Designing a nanobody against a Rap1a/Tai family immunity protein

How does a binder grip a surface that mixes acidic, basic and greasy side chains? That is the problem posed by a site of helices and adjoining loops on this Rap1a/Tai family immunity protein from Alphaproteobacteria. Covering nonpolar atoms is generally favorable, but covering a polar group is costly unless something replaces the water it loses.

The target sequence, which may be one domain of the protein: MKKLALMLALAGGPAAAQMITANELYDICAQTTDVEVAECYAYATGAHEAFSDAGRLGGLDKYCPPREASNAEIPRLFGQYLRQNQNTADWGASTVIYLALLDAYPCQ

The starting nanobody: QVQLQESGGGLVQPGGSLRLSCAASGDISNILYVGWYRQSPGKQRELVATISSDGIPYHVYSVKGRFTISRENAKNAWYLQMNSLKPEDTGVYYCHAFSKGLIESWGQGTQVTVSS

The two are predicted to dock like this:
Amino acid sequence: MKKLALMLALAGGPAAAQMITANELYDICAQTTDVEVAECYAYATGAHEAFSDAGRLGGLDKYCPPREASNAEIPRLFGQYLRQNQNTADWGASTVIYLALLDAYPCQ
Amino acid sequence: QVQLQESGGGLVQPGGSLRLSCAASGDISNILYVGWYRQSPGKQRELVATISSDGIPYHVYSVKGRFTISRENAKNAWYLQMNSLKPEDTGVYYCHAFSKGLIESWGQGTQVTVSS
């Protein structure tokens, strides 16, 4: 078994090795360097796109953002939600983003 | 930190116009977008419009075509031109900035009243 395959297996075996927590993502998003700002945005936007697709296909409850809403809103809503719901700090970051989007963008 | 100051509110008749201004100081280079929110009595603060640092505007449906958000780069100022005003546009209008590091900054608000 190659070292890389073993590292990926270890990263995938325990959920924590592949799952970034909401608190860990918050620490990234709280930085002001261009690299970490871009990483924060890429993660949040990717999670949003995946959840929108899953909702459209009937796999998840939907949320209804304004069509032209800025993608910069997603990190903002994530940060706001986590600050108000600190009991979720050790949850998966993507789960907390999903909850933040459900809370912020109810469907009519 | 970014400091924001609104101006330009007032009393206007239905169908009239107002132009709100938001002047910013402090860490302006870290701003990712600026927005306007409004709060009517007894209601939650709601988004009206945003403009990104790249100049890409967004307007909520209820104001699209009547309101225009804009930026004046040379003065670190943002504007909300409000035309065809309706009584339901009445409220306190807040300038908002979202900056790198998950930092949000709010102005103190300016009153807009649309009444005959």
């Amino acid at each position: 078994m190659k070292k890389l395959a073993l590292m990926l297996a270890l990263a995938g075996g325990p959920a924590a090795a592949q799952m970034i927590t909401a608190n860990e993502l918050y620490d990234i998003c709280a930085q002001t360097t261009d690299v970490e700002v871009a990483e924060c945005y890429a993660y949040a936007t990717g999670a949003h796109e995946a959840f929108s697709d899953a909702g459209r296909l009937g796999g998840l409850d939907k949320y209804c953002p304004p069509r032209e809403a800025s993608n910069a809103e997603i990190p903002r809503l994530f940060g706001q939600y986590l600050r108000q719901n600190q009991n979720t700090a050790d949850w998966g970051a993507s789960t907390v983003i999903y909850l933040a989007l459900l809370d912020a963008y109810p469907c009519q | 930190q970014v400091q924001l100051q609104e101006s330009g509110g007032g009393l206007v008749q239905p169908g009239g116009s107002l132009r709100l201004s938001c002047a910013a100081s402090g860490d302006i280079s870290n701003i990712l977008y600026v927005g306007w929110y409004r709060q009517s009595p007894g209601k939650q603060r709601e988004l009206v419009a945003t403009i990104s640092s790249d100049g890409i505007p967004y307007h909520v449906y209820s104001v699209k075509g009547r309101f225009t958000i804009s930026r004046e780069n040379a003065k670190n100022a943002w504007y909300l031109q409000m035309n065809s005003l309706k009584p339901e546009d009445t409220g306190v209008y807040y300038c908002h900035a979202f900056s790198k590091g998950l930092i949000e900054s709010w102005g103190q608000g300016t009153q807009v009243t649309v009444s005959s």

Every structure and outcome here is a computed prediction, untested by experiment. Residues are numbered sequentially along each chain, not by an antibody scheme. Each round mutates the best design so far and is compared with it. At first that is the starting nanobody, which has no reliable placement on the target.

What follows from making Y58K in the binder's CDR2 loop and I103G in its CDR3 loop? Probably weaker engagement. A ring becomes a flexible positive chain and a branched side chain disappears, but neither design docks convincingly, so no contact explains the decline. Both mutations are dropped.

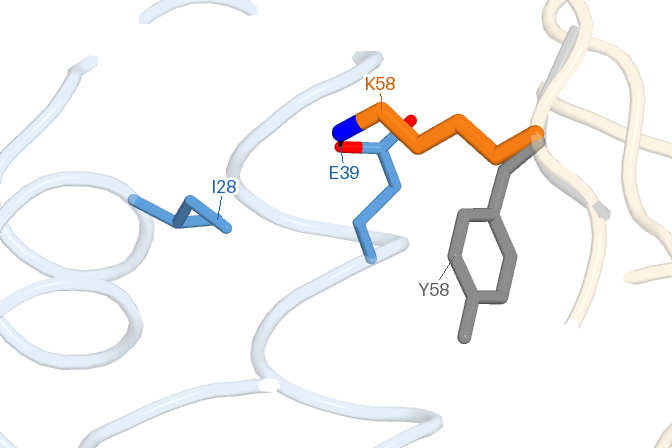
Y58K near target I28 and E39, with the old binder laid onto the new pose; in close-ups the old side chain is gray, the new one orange and target residues blue. Only one of the repeated predictions is pictured each time, with dashes for its possible hydrogen bonds; the text follows the consensus of the predictions, so the two can differ.

What binding outcome should we expect from L32I in CDR1 with L102F in CDR3? Probably diminished binding. Both positions stay hydrophobic while changing shape. The placement remains uncertain and neither mutation can be blamed alone, so both leucines stay.

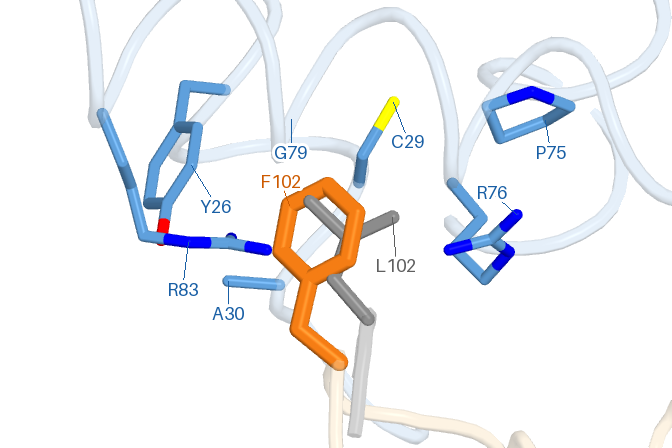
L102F among target residues including Y26, C29 and P75.

Does L32G do anything to binding? Yes, it is predicted to weaken it. Glycine removes the side chain and may loosen CDR1, though there are no dependable contacts to confirm this. The mutation is set aside.

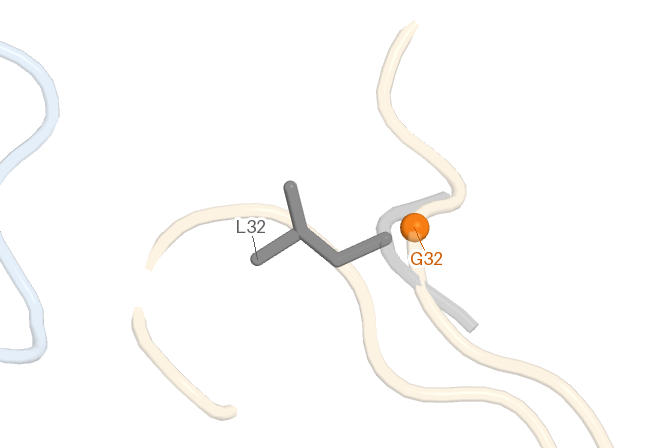
L32G, with the old binder laid onto the new pose and no target residue close enough to draw.

Would you keep or drop H96E, at the base of CDR3? Drop it; predicted binding suffers. The added negative charge brings no settled docking, and the cause of the loss is unclear.

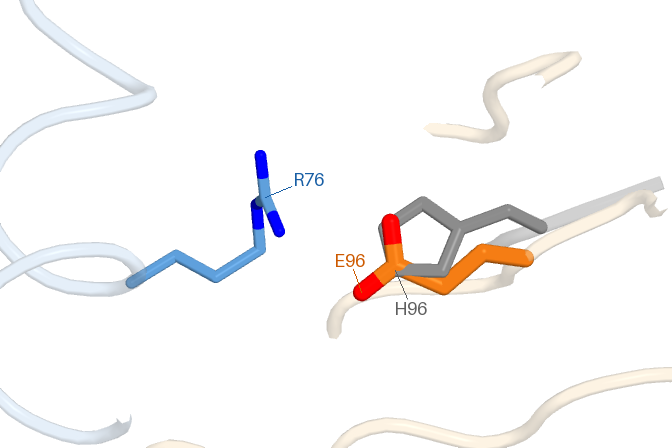
H96E beside target R76.

Is G101K, in the middle of CDR3, a gain, a loss or a wash? A predicted loss, so it is discarded. Glycine allows backbone turns that lysine makes poorly, which may matter here, but neither structure is certain enough to tell.

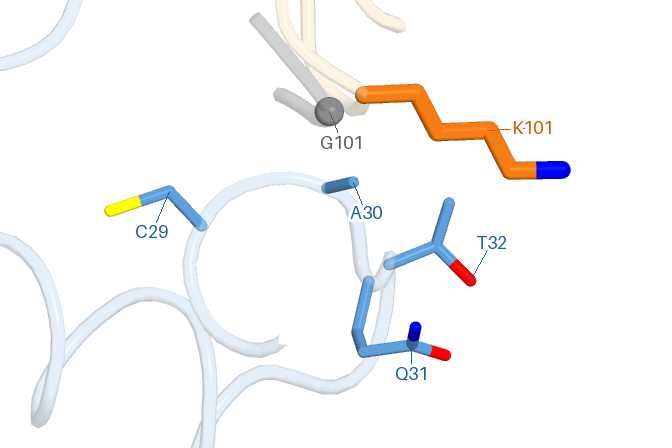
G101K beside target C29, A30, Q31 and T32.

Should a variant with F98P and G101E, both in CDR3, bind worse than the best design so far? No, it is expected to bind about the same. A rigid proline and a new acid are substantial changes, yet a tie between designs that both lack a clear placement says little about either residue. The starting design stays.

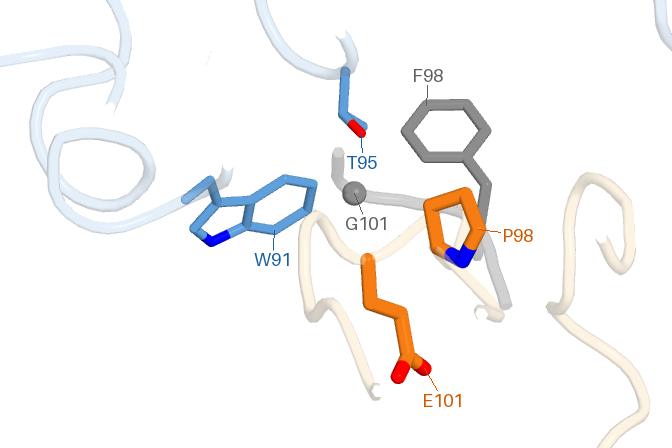
F98P and G101E with target W91 and T95, the old binder laid onto the new pose.

What would you predict for G101S? Probably weaker engagement. Even a small polar side chain fails to improve on glycine, again without contacts to explain why. G101 remains.

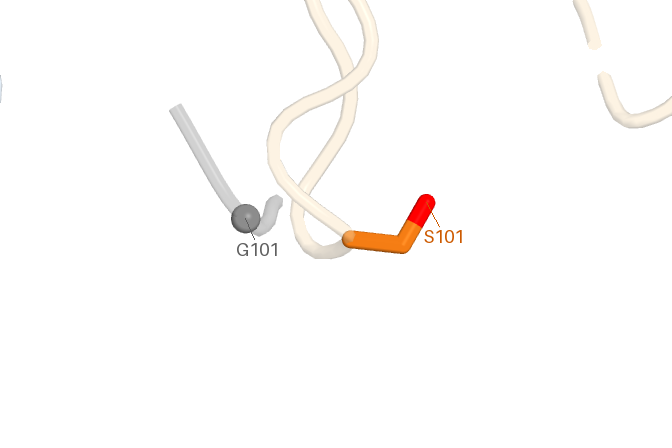
G101S, with the old binder laid onto the new pose and no target residue within drawing range.

What is the expected outcome of L32F with L102Y? Probably diminished binding. Aromatic rings in CDR1 and CDR3 offer more surface than the leucines, but the binder still finds no clear seat, and their separate effects are unknown. Neither is kept.

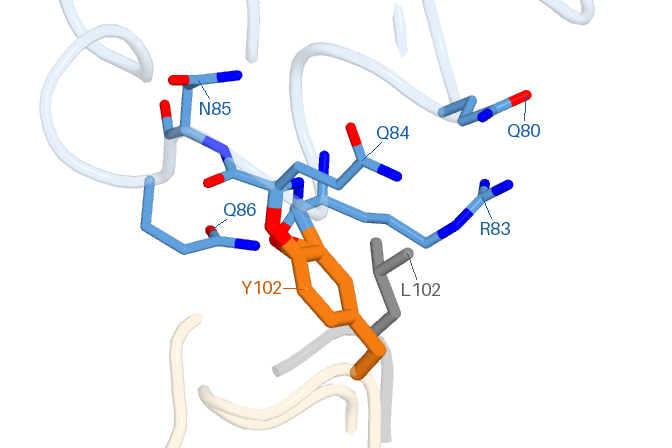
L102Y near target Q80, R83 and Q84, with the old binder laid onto the new pose.

Does Y33Q in CDR1 affect binding at all? Yes, it is predicted to strengthen it, and the variant becomes the best design so far. With tyrosine there was no reliable placement. Now there is one, in which Q33 hydrogen-bonds to target S70 and E73 and rests against A72. Glutamine's slim, flexible chain ends in an amide that both donates and accepts hydrogen bonds, which plausibly suits this polar spot better than a bulky ring.

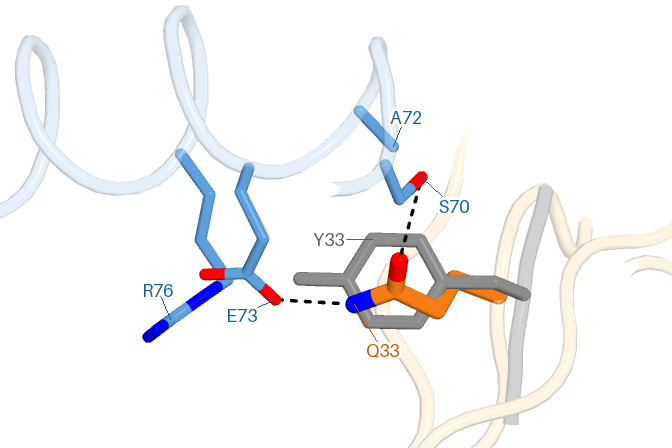
Y33Q with target S70, A72, E73 and R76.

Would you keep the CDR3 mutation E104Y or drop it? Drop it; predicted binding suffers badly. Binder E104 lies against target R76 and forms salt bridges with R76 and R83. Tyrosine has no negative charge to offer these arginines, which likely explains why the docking becomes unreliable.

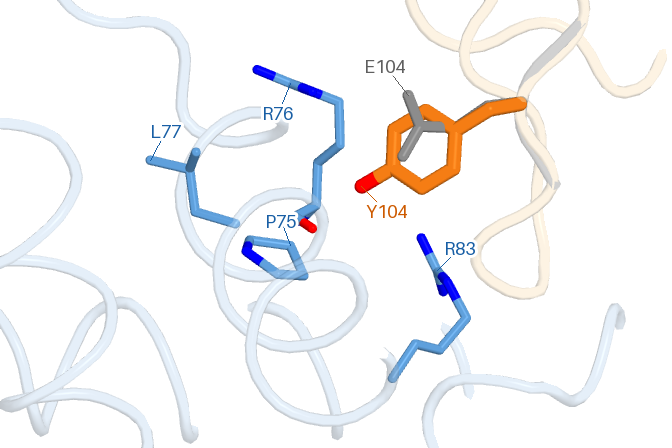
E104Y near target R76 and R83, with the variant laid onto the earlier design's pose.

Is L102I with E104Q a gain, a loss or a wash? A large predicted loss, and both are discarded. Binder L102 nestles against target Y26, C29 and P75, a nonpolar patch that isoleucine, branching nearer the backbone, may fit differently. Q104 keeps glutamate's shape but lacks the charge for salt bridges to R76 and R83. The placement is lost. Missing charge would also account for E104Y, but the blame cannot be divided here.

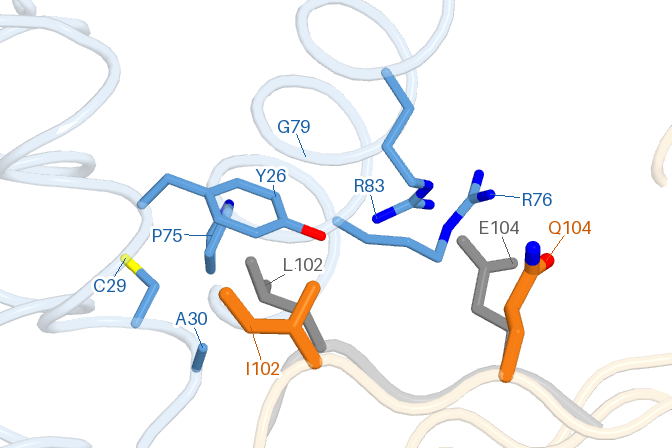
L102I and E104Q near target Y26, C29, P75, R76 and R83, with the variant laid onto the earlier design's pose.

Should K100L in CDR3 bind worse than the best design so far? Yes, worse by prediction, so lysine stays. Binder K100 lays its hydrocarbon stem against target T32 and V37 while its charged tip pairs with D34. Leucine could imitate the stem but not the tip, a likely reason that the variant no longer docks clearly.

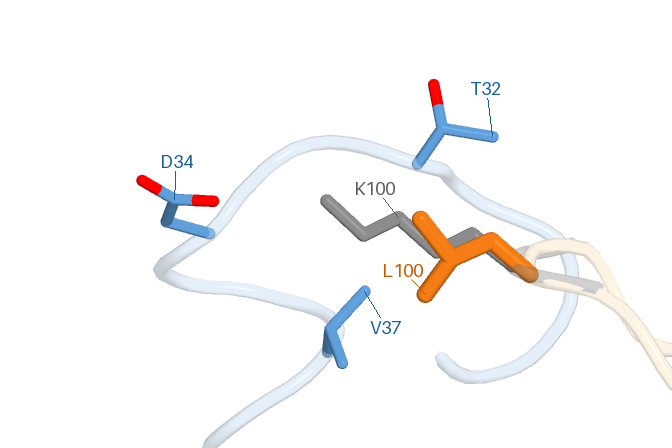
K100L with target T32, D34 and V37.

What does F98W mean for target engagement? Probably much weaker engagement, and it is dropped. Binder F98 sits against target A72 and R76. Tryptophan is aromatic too, yet the placement becomes doubtful, suggesting that its larger ring system does not fit the space.

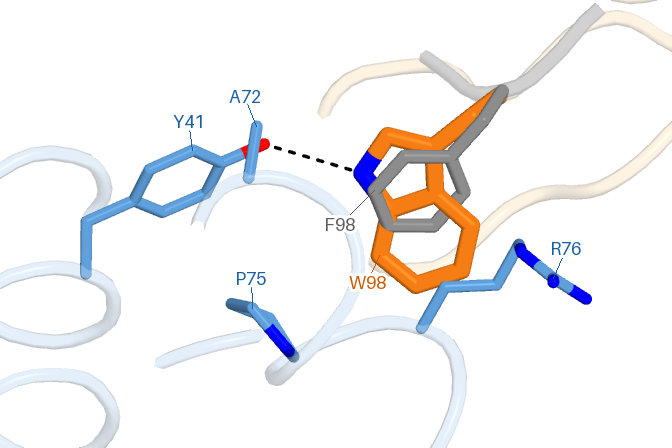
F98W among target Y41, A72, P75 and R76.

What outcome should we expect from F98D? Probably greatly diminished binding. Aspartate could in principle pair with target R76, but it gives up the broad face that phenylalanine presents to A72 and R76, and no dependable docking remains. Together with F98W, this suggests that both size and nonpolar surface matter in this arrangement. F98 stays.

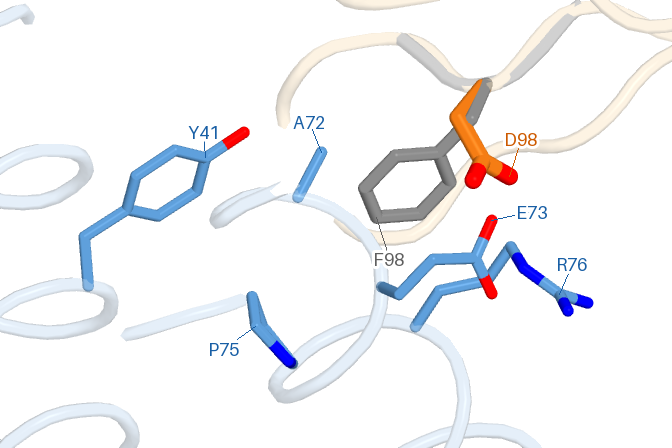
F98D near target A72, E73 and R76, with the variant laid onto the earlier design's pose.

Does G101P make any difference? Yes, it is predicted to weaken binding sharply, and it is not kept. Binder G101 only grazes target C29, A30, Q31 and T32, yet proline unsettles the whole placement. Its ring adds bulk and restricts the backbone, either of which could disturb the neighboring K100 and L102.

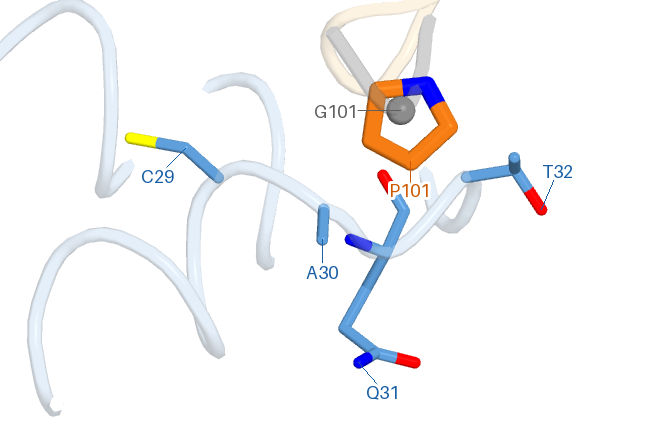
G101P beside target C29 through T32, with the variant laid onto the earlier design's pose.

Would you keep or drop L32V in CDR1? Keep it; predicted binding improves, making this the best design so far. Binder L32 presses against target Y41, whereas the shorter V32 just brushes Y41 and A72. Binder Q33 also stops resting on A72. These lighter contacts do not explain the gain. A compact side chain may let the loop sit more comfortably, though smaller is not always better, since glycine fares worse in the starting design.

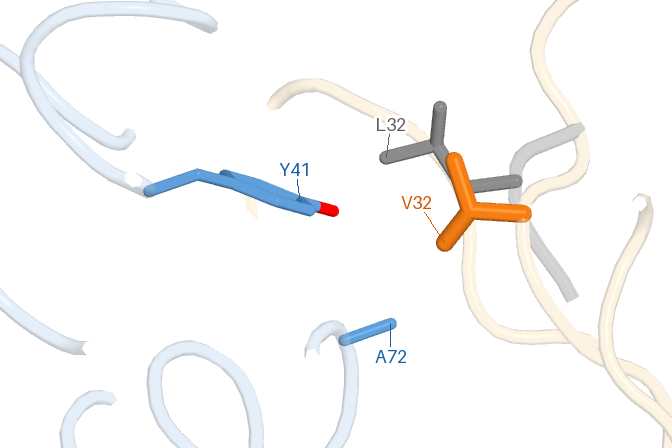
L32V with target Y41 and A72.

Now that the binder carries Q33 and V32, is G101K a gain, a loss or a wash? A large predicted loss, so it is dropped again. Glycine's light touch on target C29 through T32 gives way to uncertain docking. The loop probably passes too close to the target to accommodate lysine.

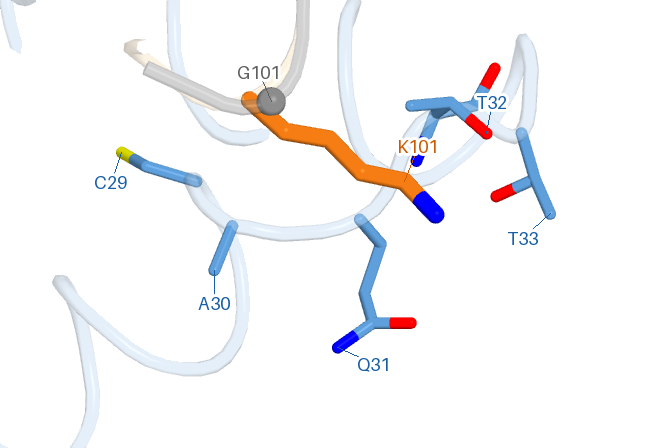
G101K beside target C29 through T33, with the variant laid onto the earlier design's pose.

Should G101H bind worse than the best design so far? Yes, it is expected to bind far worse, and glycine stays. Histidine puts a ring where G101 skims the same target stretch, and the placement again becomes unreliable. Since proline, lysine and histidine differ so much, the likely explanation is a need for glycine's small size or backbone freedom.

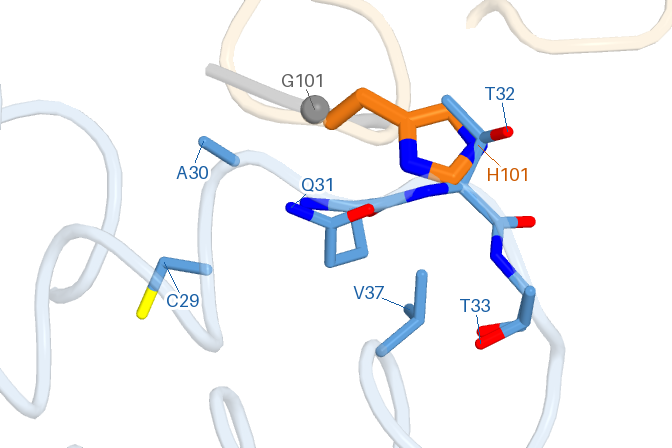
G101H near target C29 through T33 and V37, with the variant laid onto the earlier design's pose.

What would you predict for N30I in CDR1 together with Y58R in CDR2? Probably much stronger engagement, and both are carried forward. Binder position 30 makes no lasting target contact as either residue. Binder Y58 leans on target P66, while R58 lies along E68 and S70. Elsewhere, binder E104 gains a hydrogen bond to target Q80.

Arginine's positive charge may suit the neighborhood of E68, although no salt bridge is seen. It is tempting to credit R58, but the mutations arrive together and I30 could act by shaping its loop. The earlier Y58K, also positive, is part of a losing pair in a different background, so it cannot settle the matter.

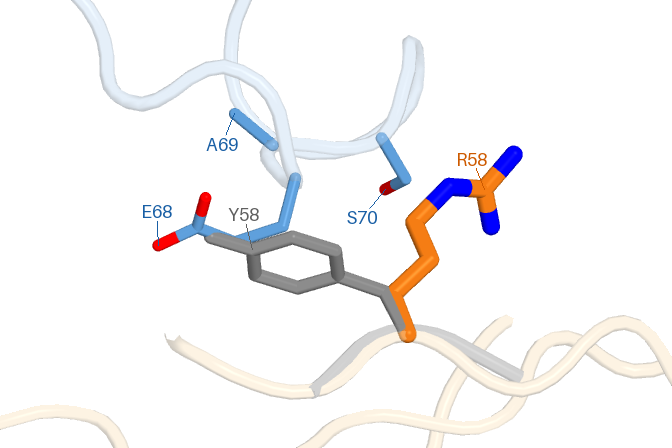
Y58R with target E68, A69 and S70, the old binder laid onto the new pose.

This design, carrying N30I, L32V, Y33Q and Y58R, is the best overall. It is predicted to bind far better than the start, with moderate confidence in the modelled interface.

Its sequence: QVQLQESGGGLVQPGGSLRLSCAASGDISIIVQVGWYRQSPGKQRELVATISSDGIPRHVYSVKGRFTISRENAKNAWYLQMNSLKPEDTGVYYCHAFSKGLIESWGQGTQVTVSS

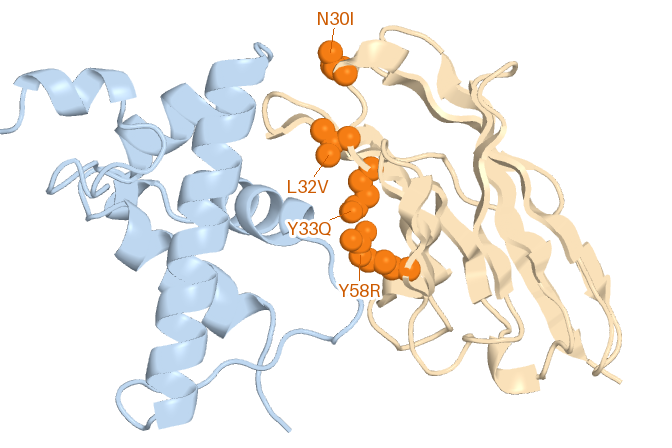
The whole final complex, with the target pale blue, the binder pale orange and the side chains that differ from the start as orange spheres.

So what does this target want from a binder? The predictions favor a hydrogen-bonding amide at binder position 33, facing target S70 and E73, with a compact valine beside it at 32. In CDR3 they favor phenylalanine at 98 against A72 and R76, lysine at 100 reaching across T32 and V37 to D34, and an acid at 104 to meet R76, R83 and Q80. Leucine at 102 covers Y26, C29 and P75, and arginine at 58, paired with isoleucine at 30, lies along E68 and S70, though none of these is tested alone.

The predictions argue against removing the charge at 100 or 104, against a larger ring or an acid at 98, and against replacing glycine at 101, where the loop appears to need its freedom and to have little room to spare.